Researcher: The target is diadenosine hexaphosphate hydrolase from Bacillales: MRESKVWLAAGGIVVKGNEVLVVKKTYGGLKGKWSFPAGFVEPNETVDEAAVREVLEETGIVARVRQVAALRTGVIRKEISDNMIVFLMDYVEGDPQPQEGEIEIATFMPINDLLTDPLATEYIQIILPHIPTMSSYLVGESYVPDPIFGYSSYKIFT

The starting minibinder is: RTARSLMQAVFHDPGEGDPVPKGDPEFIGLAEELKELLKDDPDMSPDTKALVNRLADELIAEQKQ

Modelled complex:
Amino acid sequence: MRESKVWLAAGGIVVKGNEVLVVKKTYGGLKGKWSFPAGFVEPNETVDEAAVREVLEETGIVARVRQVAALRTGVIRKEISDNMIVFLMDYVEGDPQPQEGEIEIATFMPINDLLTDPLATEYIQIILPHIPTMSSYLVGESYVPDPIFGYSSYKIFT
Amino acid sequence: RTARSLMQAVFHDPGEGDPVPKGDPEFIGLAEELKELLKDDPDMSPDTKALVNRLADELIAEQKQ
Repeated sequence: MRESKVWLAAGGIVVKGNEVLVVKKTYGGLKGKWSFPAGFVEPNETVDEAAVREVLEETGIVARVRQVAALRTGVIRKEISDNMIVFLMDYVEGDPQPQEGEIEIATFMPINDLLTDPLATEYIQIILPHIPTMSSYLVGESYVPDPIFGYSSYKIFT
Repeated sequence: RTARSLMQAVFHDPGEGDPVPKGDPEFIGLAEELKELLKDDPDMSPDTKALVNRLADELIAEQKQ
């Protein structure tokens, strides 16, 4: 019921120097366009864990969540609340390796190049200018709430 | 590919909204593949399958006009 009308996705902006990790999908509405790695949150993970997983699956890059970077929220066809939390992430290791069948290209690109690239999605061009000067805010920390509530993982970003 | 990945590809990947050319056979084909993958998805709720299936039908019809 809730799944059918309210969607939650997570995305990652992996920073390496003055570059960020971007992908081009092989199909769909994003085919041939630069976007951030992203996907739906799965039942057994927190939203930041989904960002880490999607970055790894789509690009082979290991990255660590730094903080929340953006919330993108919209309503599809007046019926679906479509929500994505985008995390600012730090590069840890790996070379970009496009996920076979899903990703055409995975690469690091300078933020300044993406800002004027006609193949960059409007969405990432709105977010990217804020990244270099983003203050440390909405940083995650794990907690252990009362066991009666049944949380196997619980985090608060402040 | 999975039903969830096609849901993203067909209904606007989270974080993107660029238009697809009307009547694009590849895009219509993705929506049709989504419907097939929904039939056998063991983890997606029946309500989600029904909604996504209906929206895929609407999208296909719109693309063929």

How does it sit?

Modeller: Its first helix lies against the target's Trp7, Phe40 and the loop around Tyr27. The second also reaches that loop, while the third covers Ile80 and forms salt bridges with Arg77 and Glu79. All structures and outcomes here are computed, not measured.

Researcher: What does changing the binder's leucine 30 to aspartate do?

Modeller: It ranks worse. Leu30 rests against the target's Tyr27, and aspartate removes that hydrophobic surface. The candidate cannot be placed reliably, though, so the cause is uncertain.

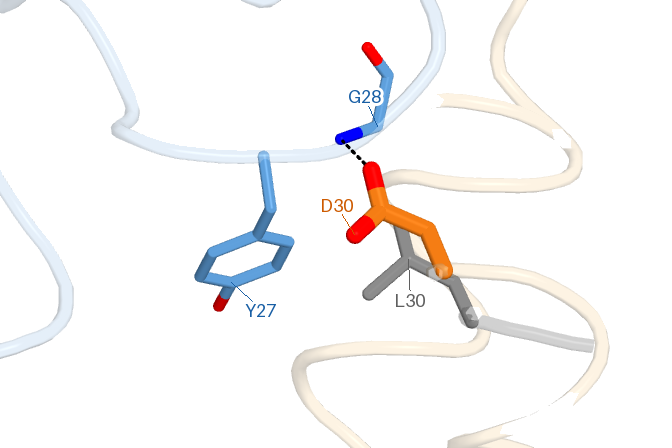
Leucine 30 to aspartate near the target's Tyr27 and Gly28, with the old side chain gray, the new one orange and target residues blue. The close-ups each come from a single predicted structure, whose polar contacts are dashed; the discussion ignores those that don't recur across predictions.

Researcher: And arginine 1 to methionine, with leucine 51 to tyrosine?

Modeller: The pair is predicted to bind worse. In the reference, Arg1 meets the target's Tyr27, and Leu51 its Ser4 and Ile80. Tyrosine may be too bulky there, but without a dependable pose neither replacement can be singled out.

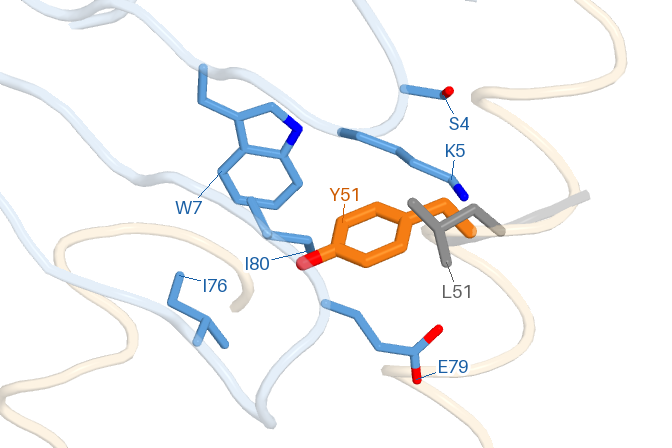
Leucine 51 to tyrosine, overlaid on the earlier pose near the target's Ser4, Glu79 and Ile80.

Researcher: What about glutamine 8 to phenylalanine and threonine 48 to histidine?

Modeller: The modelled interface improves, and both carry forward. Phe8 keeps glutamine's contacts with the target's Gly39 and Phe40 and adds Ala38. His48 trades a hydrogen bond to the target's Ser4 backbone for one to Trp7. Either could account for the gain.

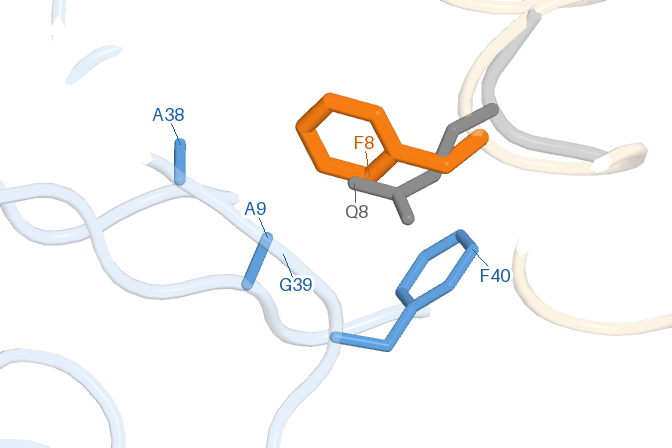
Glutamine 8 to phenylalanine beside the target's Ala38, Gly39 and Phe40.

Researcher: Arginine 4 to valine, alanine 9 to leucine and leucine 59 to glutamate?

Modeller: That ranks far worse, with no trustworthy placement. Valine cannot make Arg4's side-chain hydrogen bond to the target's Val41 backbone. Ala9 sits against the target's Tyr27 and bonds backbone to backbone with Gly29, so leucine may crowd that loop. Leu59 only grazes the target's Arg77.

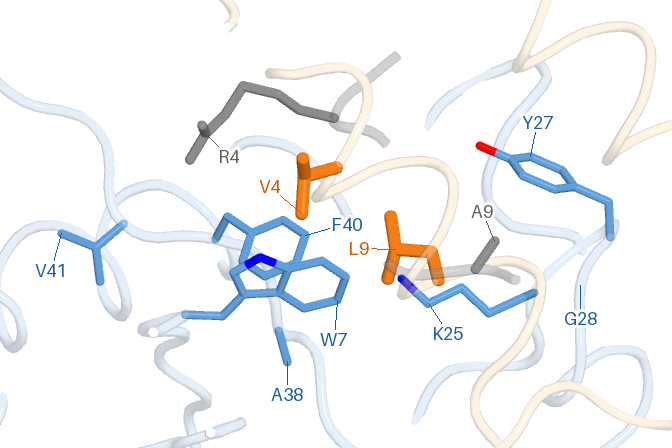
Alanine 9 to leucine and arginine 4 to valine, overlaid on the earlier pose near the target's Tyr27, Phe40 and Val41.

Researcher: How does arginine 1 to lysine fare?

Modeller: It is predicted to bind better and becomes the reference. Both side chains lie against the target's Tyr27, so the local contact explains little. Elsewhere, the binder's His12 gains the target's Arg72 and Met84, and Asp13 pairs with Lys25, although Glu58 loses its salt bridge to Arg77.

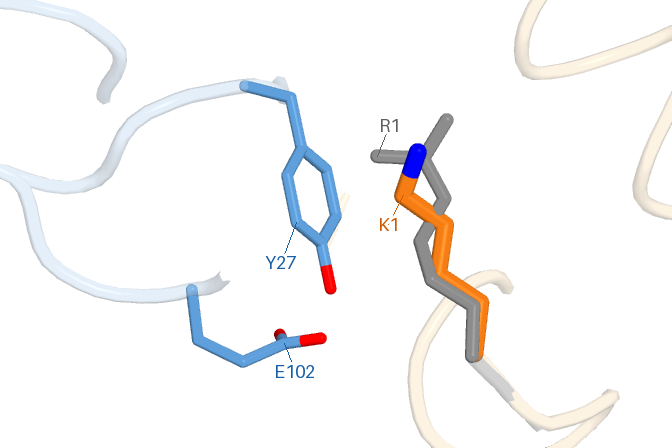
Arginine 1 to lysine near the target's Tyr27 and Glu102.

Researcher: Phenylalanine 11 to glutamate, leucine 30 to valine and arginine 54 to asparagine?

Modeller: The modelled interface deteriorates sharply, leaving no reliable pose. Glutamate puts a charge where Phe11 meets the target's hydrophobic Trp7 and Ile76. Valine has less reach toward Tyr27, and asparagine cannot keep Arg54's salt bridge to the target's Glu79. Any of these might contribute.

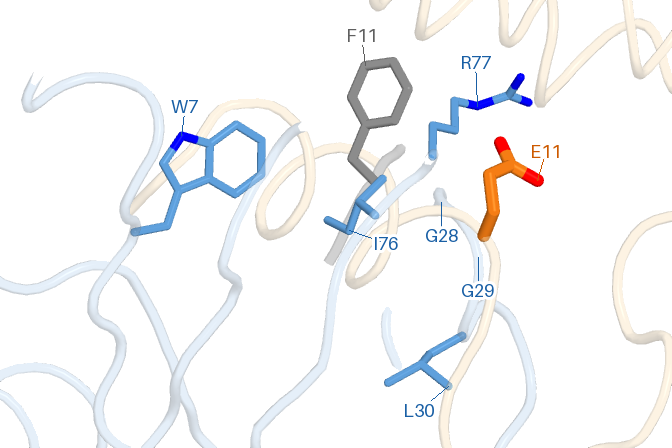
Phenylalanine 11 to glutamate, overlaid on the earlier pose near the target's Trp7 and Ile76.

Researcher: What of proline 14 to glycine with leucine 59 to methionine?

Modeller: This candidate ranks better, and both replacements stay. Gly14 has less contact with the target's Gly29 than proline does, and Met59, like leucine, only brushes Arg77. The contacts do not explain the gain, though removing proline might relax the first helix.

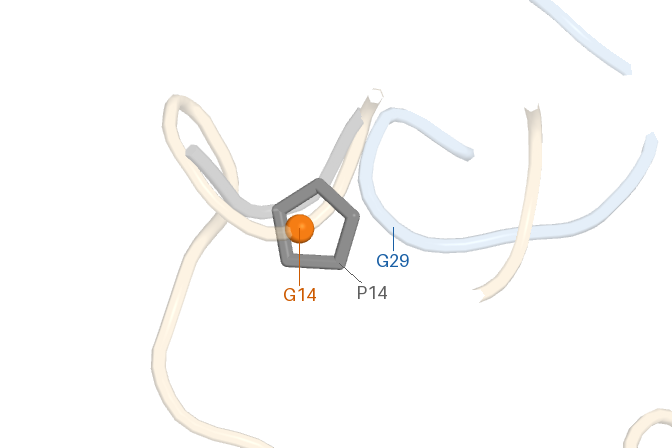
Proline 14 to glycine beside the target's Gly29.

Researcher: Leucine 6 to methionine, glycine 15 to methionine and glutamate 26 to phenylalanine?

Modeller: Predicted binding is far worse. Met6 keeps the contact with the target's Tyr27, and Met15 skims Ile76 where glycine skims Arg72. Phe26 gives up glutamate's salt bridge to the target's Lys31 and finds no lasting partner. That is the clearest loss, but it is not isolated.

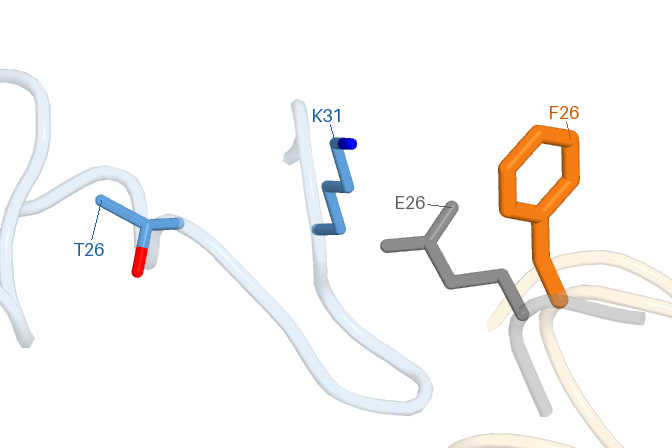
Glutamate 26 to phenylalanine near the target's Thr26 and Lys31.

Researcher: Phenylalanine 11 to methionine, leucine 30 to aspartate and alanine 31 to leucine?

Modeller: Together they rank better and give the new reference. Met11 keeps the target's Trp7 but loses Ile76. Asp30 exchanges contact with the target's Tyr27 for a hydrogen bond to the Gly28 backbone, while position 31 stays clear of the target. The binder's Lys1 and Glu16 gain backbone hydrogen bonds with Glu102 and Thr121, respectively. Since Asp30 alone ranks worse in the starting design, its effect seems to depend on context.

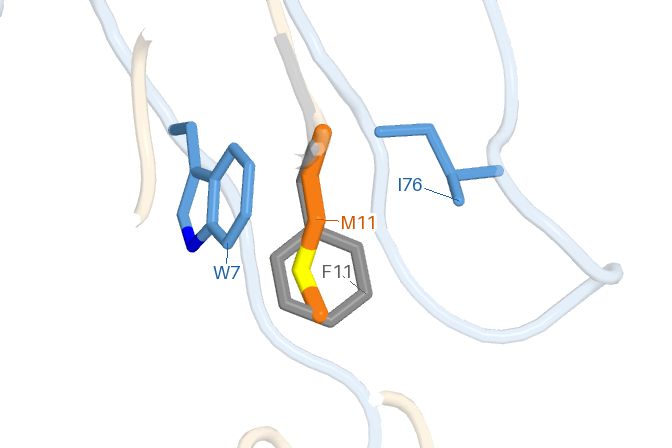
Phenylalanine 11 to methionine beside the target's Trp7 and Ile76.

Researcher: And taking lysine 1 back to arginine?

Modeller: It ranks about the same, so lysine stays. Arginine keeps the target's Tyr27 without the backbone hydrogen bond to Glu102. Either long, basic side chain apparently serves in this background.

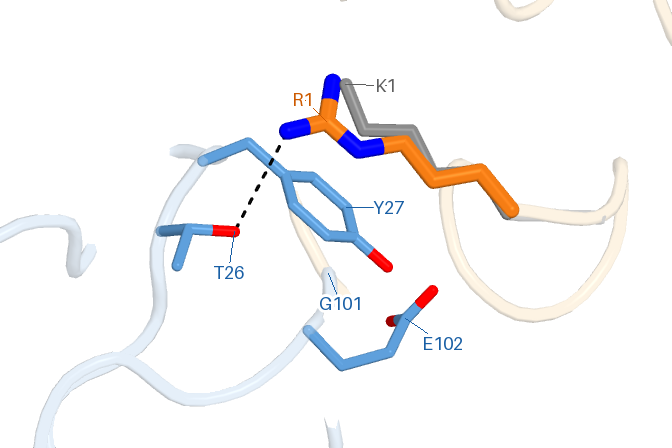
Lysine 1 to arginine near the target's Tyr27 and Glu102.

Researcher: Phenylalanine 8 back to glutamine?

Modeller: Predicted binding is essentially unchanged, and Phe8 remains. Glutamine covers less of the target, but keeps Phe40 and hydrogen-bonds to the Ala38 backbone, while the binder's His12 picks up Trp7, Ala9 and Phe40. These contacts may compensate for the missing ring.

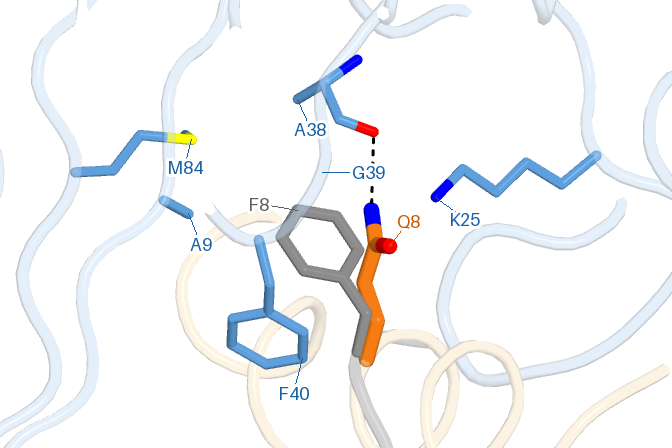
Phenylalanine 8 to glutamine near the target's Ala9, Ala38 and Phe40.

Researcher: Glycine 17 to alanine with leucine 51 to tyrosine?

Modeller: That is predicted to bind far worse. Position 17 shifts its faint contact from the target's Leu30 and Thr121 to Glu122. Tyr51 keeps the target's Lys5 and Ile80 but loses Glu79, and the binder's salt bridges from Asp13 to Lys25 and Glu16 to Arg72 disappear. Both Tyr51 candidates rank worse, which hints at a size limit, although each carries another replacement.

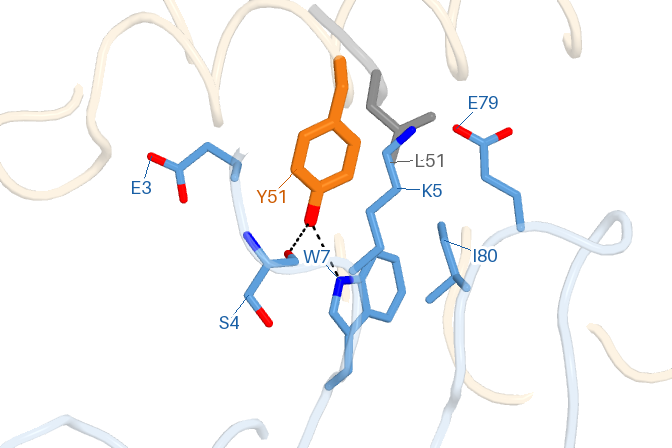
Leucine 51 to tyrosine near the target's Lys5, Glu79 and Ile80.

Researcher: Phenylalanine 8 to tryptophan, methionine 11 to histidine and aspartate 30 to asparagine?

Modeller: The candidate ranks far worse. Trp8 adds the target's Trp7, Met84 and a hydrogen bond to Asp82, and His11 reaches Ile76 as well as Trp7. However, Asn30 loses the bond to the target's Gly28, and the binder's Arg4 and His12 lose theirs to Val41 and Arg72. The larger ring may displace the first helix.

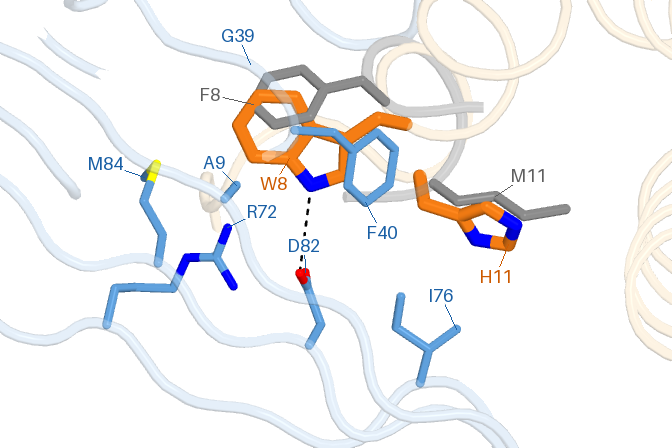
Phenylalanine 8 to tryptophan and methionine 11 to histidine near the target's Phe40, Ile76, Asp82 and Met84.

Researcher: What about phenylalanine 8 to leucine and glutamate 62 to serine?

Modeller: The modelled interface deteriorates. Leu8 loses the target's Ala9 and Ala38 and cannot hydrogen-bond as glutamine does. Ser62 forfeits the salt bridge to the target's Arg77. Either loss could matter.

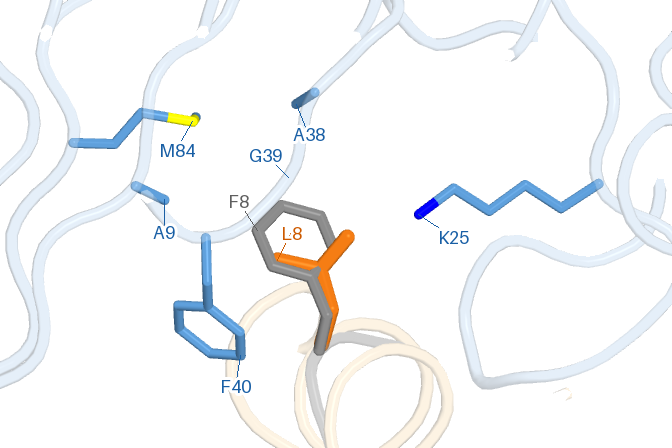
Phenylalanine 8 to leucine near the target's Ala9, Ala38 and Phe40.

Researcher: Methionine 11 to phenylalanine, aspartate 30 to leucine and histidine 48 to glutamine?

Modeller: These rank worse. Phe11 regains the target's Ile76 and Leu30 regains Tyr27, at the cost of the Gly28 hydrogen bond. Gln48 touches the target's Ser4 instead of Lys5 and Trp7, losing histidine's hydrogen bond. That suggests His48 is useful, without separating it from the two reversions.

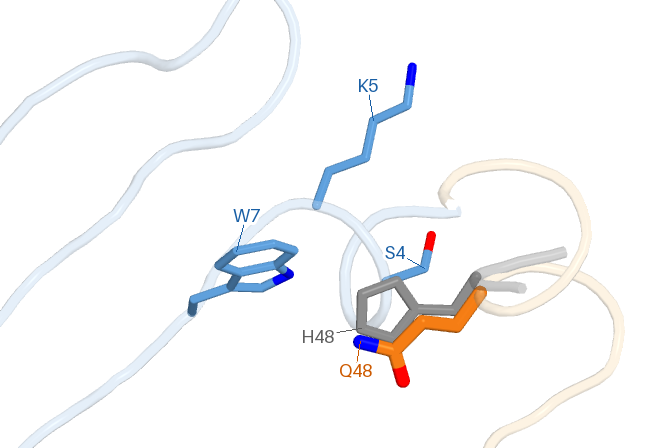
Histidine 48 to glutamine near the target's Ser4, Lys5 and Trp7.

Researcher: Leucine 51 to glutamate with leucine 55 to methionine?

Modeller: The pair is predicted to bind worse. Glu51 forms a salt bridge with the target's Lys5, but leaves Ile80 and sits near the similarly charged Glu79. Met55 keeps the target's Arg77 and Ile80 and adds Trp7, while the binder's His48 loses its bond to Trp7. The new salt bridge perhaps cannot offset these costs.

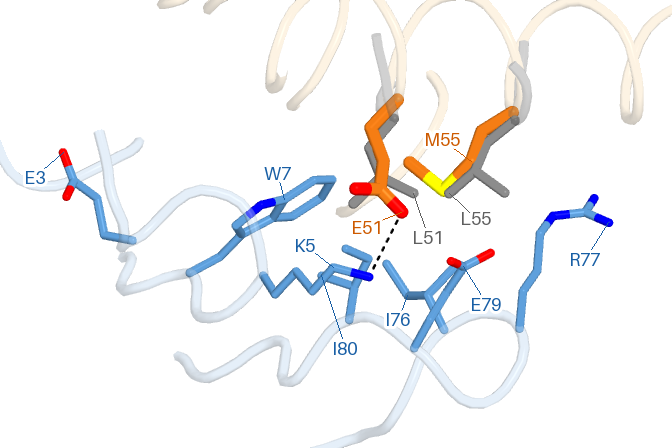
Leucine 51 to glutamate and leucine 55 to methionine near the target's Lys5, Trp7, Glu79 and Ile80.

Researcher: And glutamate 26 to glutamine?

Modeller: It ranks about level, so glutamate stays. A hydrogen bond replaces the salt bridge to the target's Lys31, suggesting that a neutral polar partner suffices.

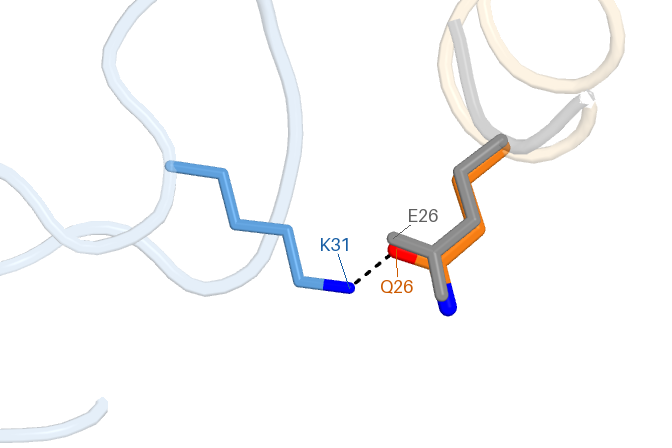
Glutamate 26 to glutamine beside the target's Lys31.

Researcher: Which design comes out best overall?

Modeller: The reference carrying Lys1, Phe8, Met11, Gly14, Asp30, Leu31, His48 and Met59. It ranks far better than the start, with a confidently modelled interface. Its sequence is: KTARSLMFAVMHDGGEGDPVPKGDPEFIGDLEELKELLKDDPDMSPDHKALVNRLADEMIAEQKQ

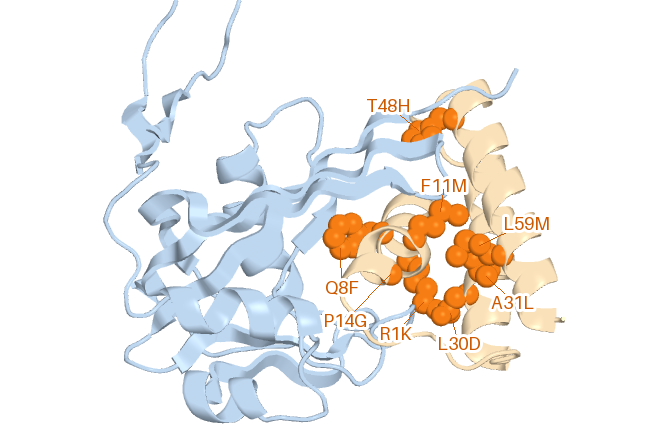
The final complex, with the target pale blue, the binder pale orange and side chains that differ from the start as orange spheres.

Researcher: What does this target want from a binder?

Modeller: The predictions favor a first helix with hydrophobic Leu6, Met7 and Met11 against the target's Tyr27, Phe40 and Trp7, a small residue at 9, and phenylalanine or glutamine at 8. Lysine or arginine suits position 1. Arg4, His12, Asp13 and Glu16 supply polar links to the target's Val41, Asp82, Lys25 and Arg72, respectively.

On the second helix, they favor glutamate or glutamine at 26 facing the target's Lys31, with Asp30 useful only in context. On the third, they favor His48 by the target's Trp7, leucines at 51 and 55 over Ile80, and Arg54 and Glu62 opposite Glu79 and Arg77.

They disfavor extra bulk at 8, 9 and 51, acidic residues at 11 and 51, and stripping away polar partners, although those warnings all come from combined replacements.